Editing a nanobody against a Caulobacter DUF1801 protein

The starting design was a 117-residue nanobody set against a largely helical face of a DUF1801 domain-containing protein from Caulobacter. Every structure and binding effect described here was computed, and none was measured.

The target, possibly one domain of the full protein: MVQSRAANVDDFMQEVAPERRPALDQLRTLCLRAFGPESECMAFGMPAYGPPKLPWIAFNSQKQHIAFYVGQTAMEAFSARLADIDHGKGCVRWRRPDKMDFDLIADMLEHVRLRTKQDPA

The starting nanobody: QVQLVESGGGLVQSGDSLRLSCTASGRLSNLAFIGWYRQAPGKRRELVADISRRGNTEYADSVKGRFTISRDNTKDTVYLQMNSLKPEDTAVYYCNAVSIREAGFYWGKGTQVTVSS

Folding the sequences together gives this model.
């Protein structure tokens, strides 16, 4: 996992390779709209949304792929739609930015947003 | 590129109702979130009401129970029904959206709502 030393997400975005930057800008825009600008921080060396010690969402540009972290509960809720997509226990991965499924991403963000409104237990 | 056009603002009295419309130049299904912000003089722009493309809604606490956001995908239009209006609701109301197809926040030019006591 590649960790950035950037102090904020604006600086992180300047570190992103030009070919990935438009897709990560789009992902950032969706996250900001879903959770608000006050939720945005750097956590674990990457852009994150929510409490800094336990963010609801994070994303990163790693050596081989773009990673989108939504947590295990969301991964289980979307398991059928993730069946043919490279994913781990708590994240979805895309090697190519043009393959990122922004329909899925938007639906996962909405799912996480609803859960944060119902108060994290 | 998405264009948003608001309509329905005006001058009303306290207790009145008003309905705002926001029509998108493209399909609403290409928008992840679309909703209404407002800005009163000297205040920060604040979220009023929001609707996702799956139809889930969010409201500011100050308008819950009085305002209702809805969407009509056949007209690519989002509505804000504002009931029991108060002078505190006086603001410019802006339609805002984000797309699932490209980065960026899209803003309408705003429509003035003025509620007299």
């Amino acid at each position: 996992m590649v960790q950035s030393r950037a102090a904020n997400v604006d600086d992180f975005m300047q570190e992103v390779a030009p070919e990935r930057r438009p897709a990560l800008d789009q992902l950032r825009t969706l996250c900001l709209r879903a959770f608000g600008p006050e939720s945005e921080c750097m956590a674990f060396g990457m852009p994150a949304y929510g409490p800094p010690k336990l963010p609801w969402i994070a994303f990163n540009s790693q050596k081989q792929h773009i990673a989108f972290y939504v947590g295990q509960t969301a991964m289980e809720a979307f398991s059928a739609r993730l069946a043919d997509i490279d994913h781990g226990k708590g994240c979805v991965r895309w090697r190519r930015p043009d393959k990122m499924d922004f329909d899925l991403i938007a639906d996962m963000l909405e799912h996480v947003r609803l859960r944060t409104k119902q108060d994290p237990a | 590129q998405v264009q948003l056009v608001e309509s329905g603002g005006g001058l009303v009295q306290s207790g009145d109702s008003l309905r705002l419309s926001c029509t998108a130049s493209g399909r609403l299904s290409n928008l992840a979130f679309i909703g209404w912000y407002r800005q009163a003089p000297g205040k920060r722009r604040e979220l009023v009401a929001d609707i996702s493309r799956r139809g889930n809604t969010e409201y500011a606490d100050s308008v819950k129970g009085r305002f209702t956001i809805s969407r009509d995908n056949t007209k690519d239009t989002v509505y804000l029904q504002m009931n029991s209006l108060k002078p505190e609701d006086t603001a410019v109301y802006y339609c805002n959206a984000v797309s699932i197809r490209e980065a960026g926040f899209y803003w309408g030019k705003g429509t003035q709502v003025t509620v007299s006591s």

Numbering runs sequentially along each chain, not by an antibody scheme. The binder's Phe33, in CDR1, rested on the target's Arg33, Ala34 and Arg113. CDR2 met a charged stretch from target Asp103 to Lys117, and also reached Arg33. CDR3 lay along target Asp25, Gln26, Thr29 and Arg33, extending to Phe102 and Asp103. Each trial made one edit to the best design so far.

The first trial, F33L, replaced the binder ring lying against target Arg33, Ala34 and Arg113. With leucine in the binder, predicted affinity fell sharply. No reliable docking emerged, so there were no new contacts to read. A flat ring probably fits among those arginines in a way a smaller, branched side chain cannot.

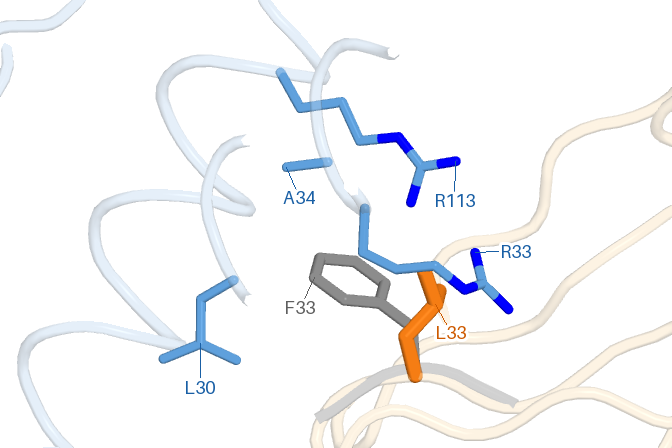
F33L overlaid on the earlier pose, with the old side chain gray, the new one orange, and target Leu30, Arg33, Ala34 and Arg113 blue. Only one of the repeated predictions is pictured each time, with dashes for its possible hydrogen bonds; the text follows the consensus of the predictions, so the two can differ.

D50N neutralized the binder's Asp50, which formed salt bridges with target Arg33 and Arg113. The way I see it, this was a large loss for predicted binding. The variant could not be placed with confidence. Asparagine is nearly the same shape as aspartate, which suggests that the negative charge mattered.

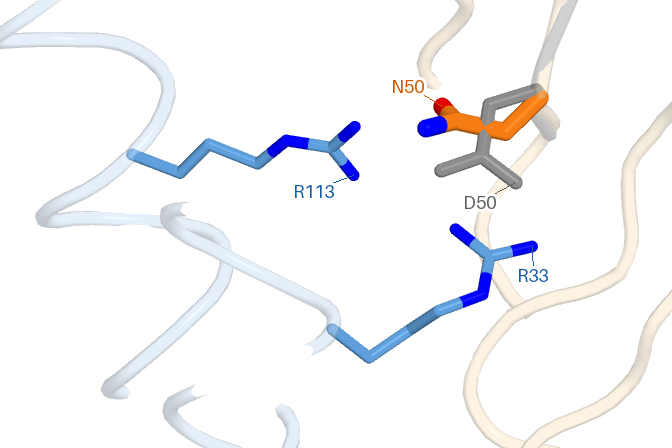
D50N overlaid on the earlier pose, beside target Arg33 and Arg113.

I100H changed a CDR3 isoleucine that leaned on target Phe102 and hydrogen-bonded to Gln26 through its backbone. Against the target, this variant was predicted to perform far worse than the best design so far. Its placement was uncertain, but a polar ring may be a poor substitute for a greasy side chain next to that phenylalanine.

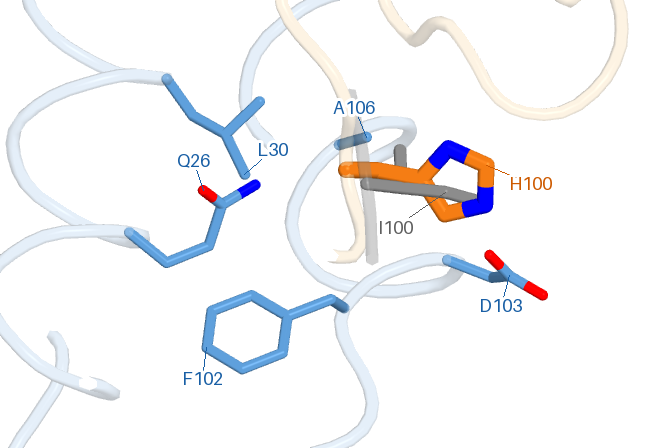
I100H with target Gln26, Leu30, Phe102, Asp103 and Ala106.

F105L trimmed the binder's Phe105, which lay against target Thr29 and Arg33. The variant was a keeper, predicted to bind better, and became the best design so far. Leu105 touched only Thr29. A shorter contact list does not explain a gain, though a smaller side chain may have let the loop settle more comfortably.

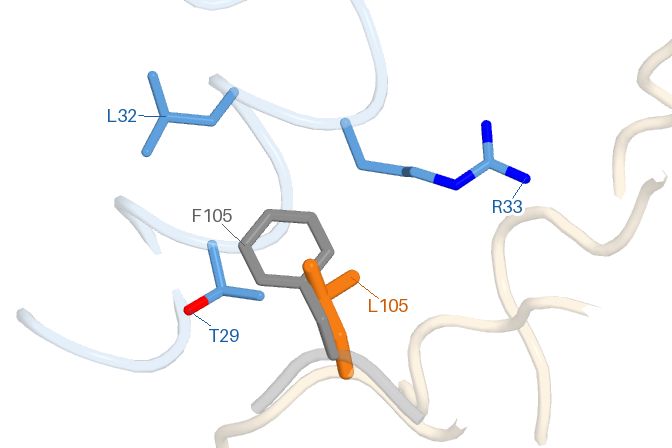
F105L with target Thr29, Leu32 and Arg33.

F33Y added a hydroxyl to the binder ring resting on target Arg33, Ala34 and Arg113. It brought predicted binding down relative to the best design so far. Tyr33 kept those contacts and hydrogen-bonded to target Glu110, but binder Arg54 lost its packing on Asp107, and binder Val98 came off Leu30. Making room for the hydroxyl may have cost more than the new bond repaid.

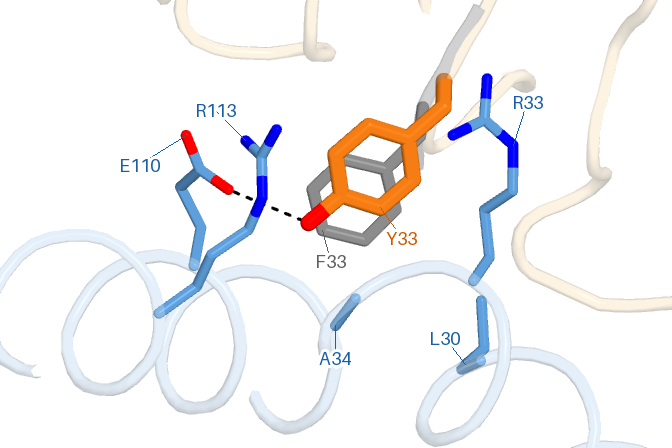
F33Y with target Leu30, Arg33, Ala34, Glu110 and Arg113.

R53H replaced a CDR2 arginine that formed salt bridges with target Asp103 and Asp107 and bonded to the backbone of Asp103, while sitting near the like-charged Arg81. With histidine there, modelled affinity dropped steeply, and no dependable complex was found. Shorter and mostly neutral, histidine probably could not serve that acidic patch.

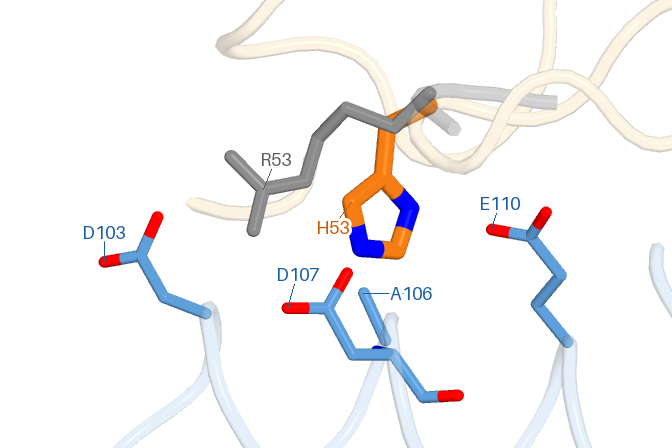
R53H overlaid on the earlier pose, near target Asp103, Ala106, Asp107 and Glu110.

R101H made the same swap in CDR3, where binder Arg101 had a salt bridge to target Asp103. I read the prediction as a loss for binding. His101 only grazed target Gln26, Phe102 and Asp103, although the backbone of binder Ala103 gained a hydrogen bond to Gln26. The likely cost was giving up the salt bridge without a firm replacement.

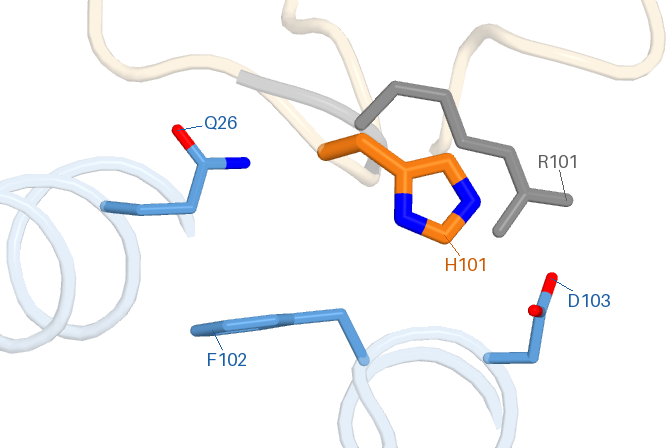
R101H with target Gln26, Phe102 and Asp103.

L105W put a large ring in place of the binder leucine touching target Thr29. This variant was predicted to perform worse than the best design so far. Trp105 lay against target Leu32 and Arg33 instead, and binder Val98 lost contact with Leu30. Extra bulk here seems to have disturbed the neighboring packing.

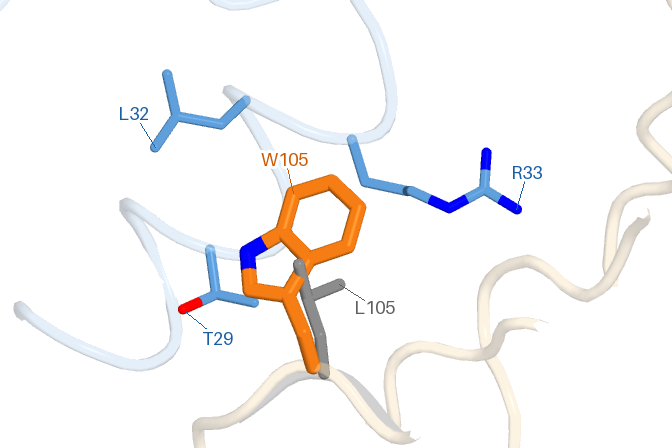
L105W with target Thr29, Leu32 and Arg33.

A103P changed the binder's Ala103, a CDR3 residue against target Asp25 and Gln26. This one was predicted to bind better and was carried forward alongside F105L. Pro103 merely brushed Gln26, so direct contact does not account for the gain. Proline restricts the backbone, and it may have steadied the loop in a useful shape.

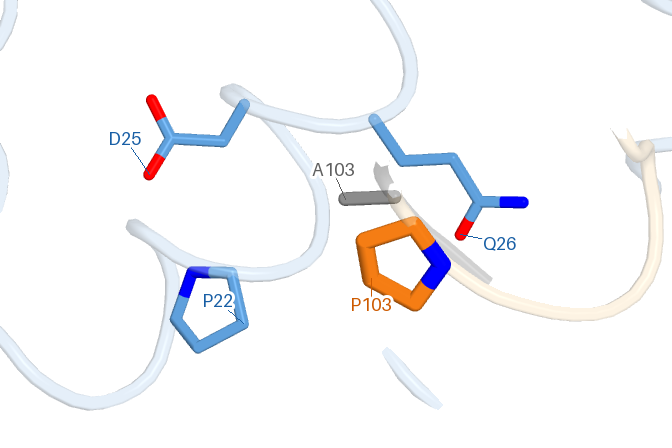
A103P with target Pro22, Asp25 and Gln26.

R54Y replaced a CDR2 arginine that lay against target Asp107 and Glu110, bonded to Glu110 through its backbone, and sat close to Arg81. The edit sent computed binding down. Tyr54 touched and hydrogen-bonded to Asp107 but left Glu110. Elsewhere, binder Asn56 reached Leu114, and the backbones of binder Ser99 and Glu102 bonded to Gln26. A positive side chain probably suited the acidic surface better, despite the nearby arginine.

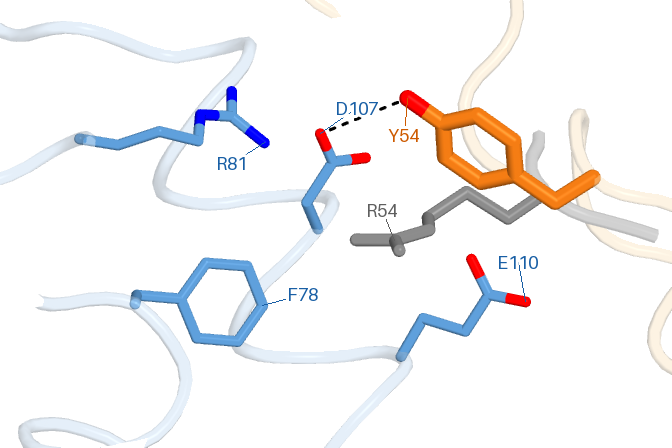
R54Y with target Phe78, Arg81, Asp107 and Glu110.

E102S shortened the binder's Glu102, which had only glancing contact with target Gln26. With serine in place, predicted affinity held, and the edit was not kept. Ser102 was just as marginal a neighbor of Gln26, suggesting that neither side chain did much at the interface.

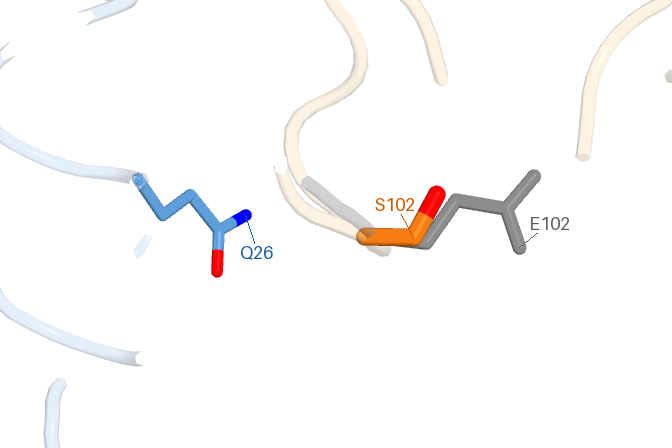
E102S with target Gln26.

R101H was then tried on the design containing Pro103, where binder Arg101 still paired with target Asp103. As I see it, this was a non-event for predicted binding, and arginine stayed. This time His101 hydrogen-bonded to Asp103. The backbones of binder Ser99 and Glu102 gained bonds to Gln26, while binder Arg54 lost its backbone bond to Glu110. Keeping a polar link to Asp103 may be why the same edit cost less in this setting.

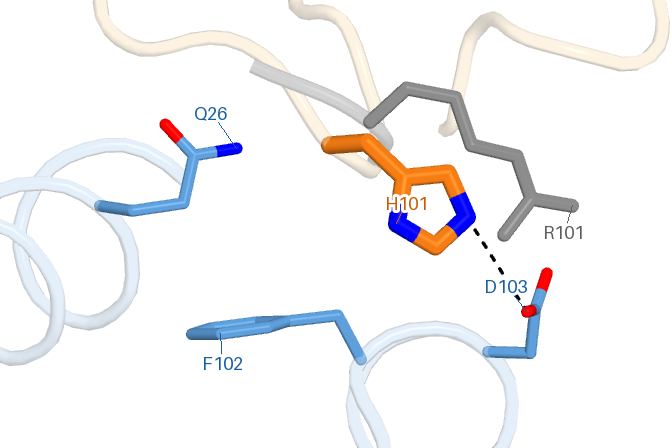
R101H in the Pro103 design, with target Gln26, Phe102 and Asp103.

L105M exchanged the binder leucine, which by now touched target Thr29 and Arg33, for methionine. The variant was predicted to perform on par with the best design so far, so leucine remained. Met105 kept the same partners, and binder Asn56 picked up target Leu114. Taken with phenylalanine and tryptophan, this suggests a preference for medium-sized hydrophobic chains over rings.

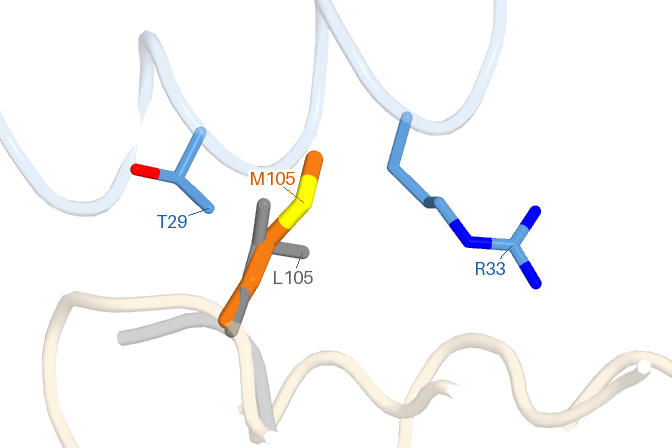
L105M with target Thr29 and Arg33.

D50W put tryptophan where binder Asp50 paired with target Arg33 and Arg113. The variant was dropped, with far weaker binding predicted and no trustworthy pose. Like asparagine, tryptophan removed the negative charge facing those arginines, and its bulk may have added crowding.

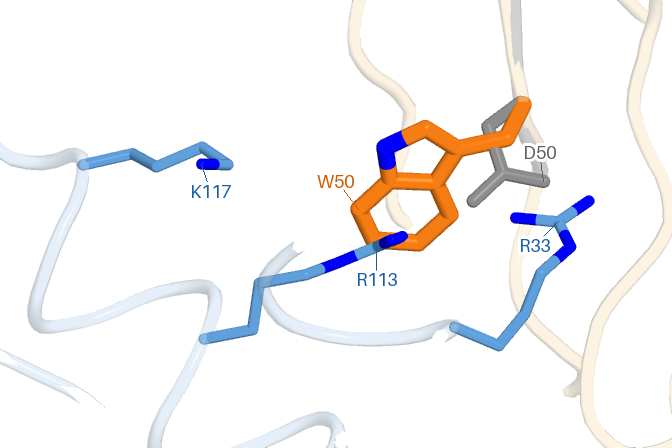
D50W overlaid on the earlier pose, near target Arg33, Arg113 and Lys117.

F33E put an acid in place of the binder ring contacting target Arg33, Ala34 and Arg113. Predicted binding went far down, and the docking was again unreliable. Nearby arginines might seem to invite glutamate, but target Glu110 was close too. With leucine and tyrosine also faring worse, the site appears to favor the shape and nonpolar surface of phenylalanine.

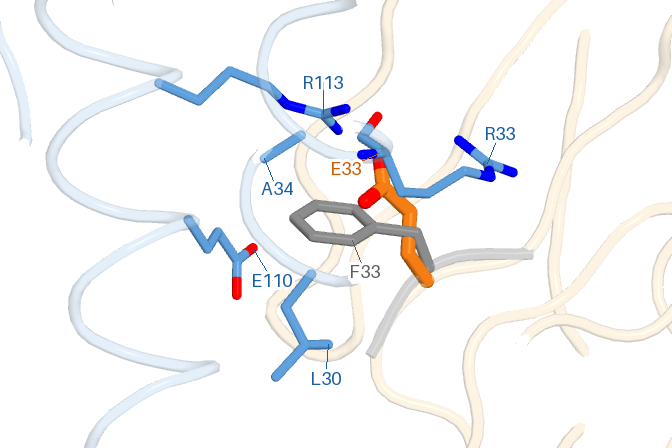
F33E overlaid on the earlier pose, among target Leu30, Arg33, Ala34, Glu110 and Arg113.

V98T swapped a methyl for a hydroxyl on binder Val98, which nestled against target Leu30 and Arg33. With threonine there, expected affinity fell a long way. Thr98 kept Arg33 but lost Leu30. Binder Ile100 and Leu105 came off target Asp103 and Thr29, respectively, and binder Arg54 traded its backbone bond to Glu110 for a salt bridge with Asp107. New bonds from the binder's backbone to Gln26 did not compensate. The likely problem was a polar group in a hydrophobic contact.

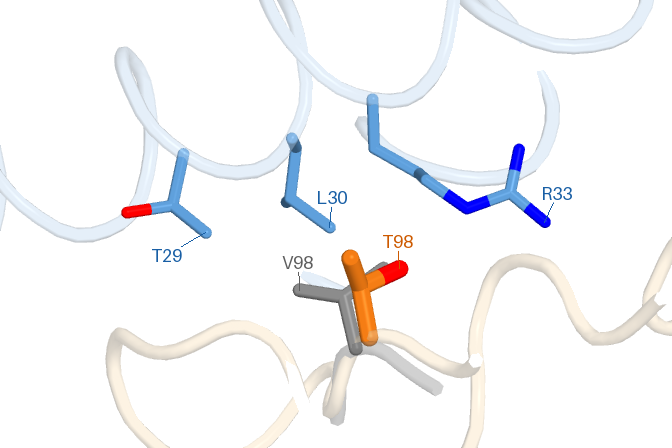
V98T with target Thr29, Leu30 and Arg33.

S99E lengthened and charged binder Ser99, which only skimmed target Gln26 and Leu30. To my eye the prediction was a gain for binding, and the edit joined F105L and A103P. Glu99 bonded to Gln26 through its backbone. Binder Phe33 gained packing on target Leu109 and backbone hydrogen bonds with Arg33 and Glu110. Meanwhile binder Asp50 lost its salt bridge to Arg33, Ser52 lost its hydrogen bond to Glu110, and Arg53 moved clear of the like-charged Arg81. The new side chain had no evident partner, so the benefit may have come from reseating the binder.

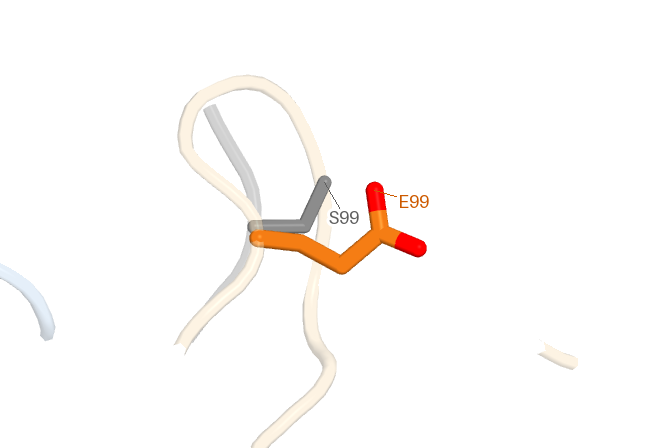
S99E, with no target residue close enough to be drawn.

S52G removed the side chain of binder Ser52, which rested against target Glu110. This variant was predicted to perform worse than the best design so far. Gly52 scarcely reached Glu110 and Arg113, and binder Phe33 lost its newly gained contacts. Binder Asp50 regained its bridge to Arg33 and Arg54 its backbone bond to Glu110, but Arg53 was back near Arg81. Serine may have helped hold the newer seating.

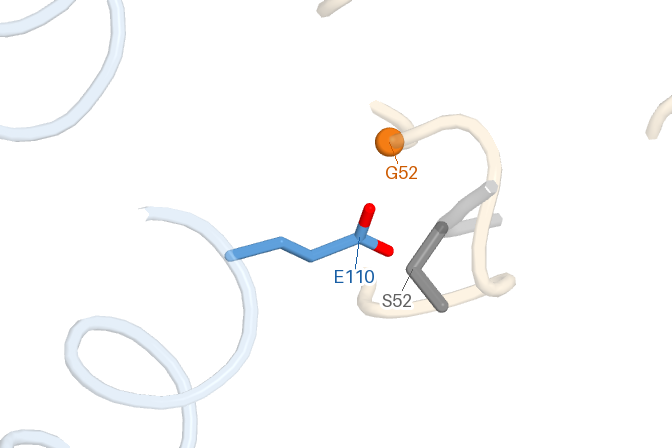
S52G with target Glu110.

S52D placed an acid at that same binder serine beside target Glu110. The variant was set aside, predicted to bind far worse and lacking a credible pose. A larger, negative side chain would probably both crowd and repel the glutamate.

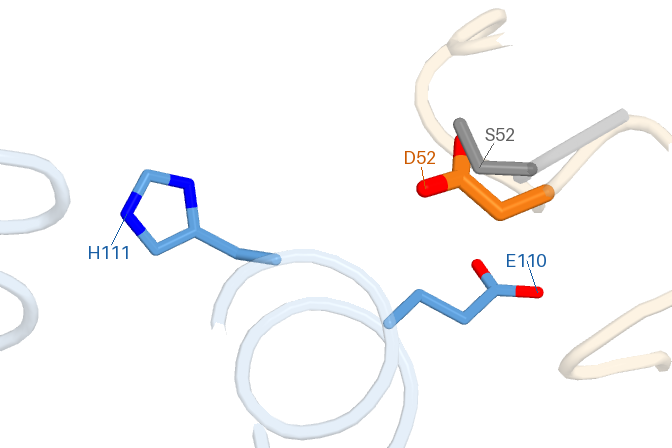
S52D overlaid on the earlier pose, near target Glu110 and His111.

The overall best design carried F105L, A103P and S99E, all in CDR3. It had a confidently modelled interface and was predicted to bind far better than the start.

Its sequence: QVQLVESGGGLVQSGDSLRLSCTASGRLSNLAFIGWYRQAPGKRRELVADISRRGNTEYADSVKGRFTISRDNTKDTVYLQMNSLKPEDTAVYYCNAVEIREPGLYWGKGTQVTVSS

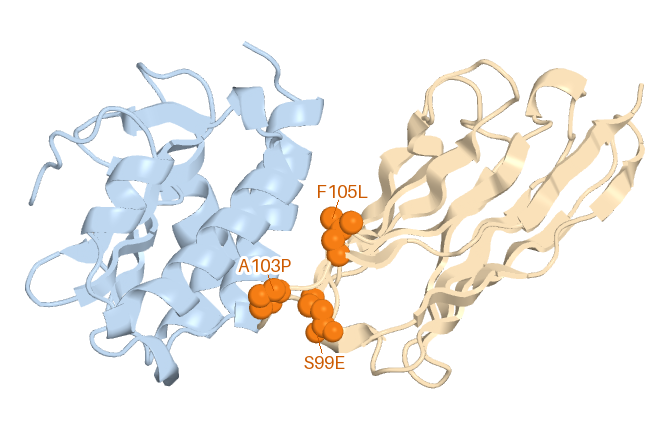
The final complex, with the target pale blue, the binder pale orange, and side chains that differ from the start as orange spheres.

For this target, the predictions favor a hydrophobic center bordered by matched charges. Binder position 33 wants phenylalanine against target Arg33, Ala34, Leu109, Glu110 and Arg113. Position 98 wants a nonpolar side chain such as valine on target Leu30, and position 100 did best with isoleucine, which ended up against target Asp103 and Ala106. Binder Asp50 should stay acidic, facing target Arg113 and Lys117 in the final model. Arginines at binder positions 53 and 54 suit the patch formed by target Asp103, Asp107 and Glu110, with a small, neutral serine at 52.

In CDR3, the predictions favor glutamate at 99, proline at 103, leucine or methionine at 105, and a backbone able to bond to target Gln26. Position 102 tolerated serine, while 101 tolerated histidine only when it still bonded to target Asp103. The things to avoid are polar substitutions at binder positions 33, 98 and 100, losing the charge at 50, 53 or 54, an acid or glycine at 52, and aromatic bulk at 105.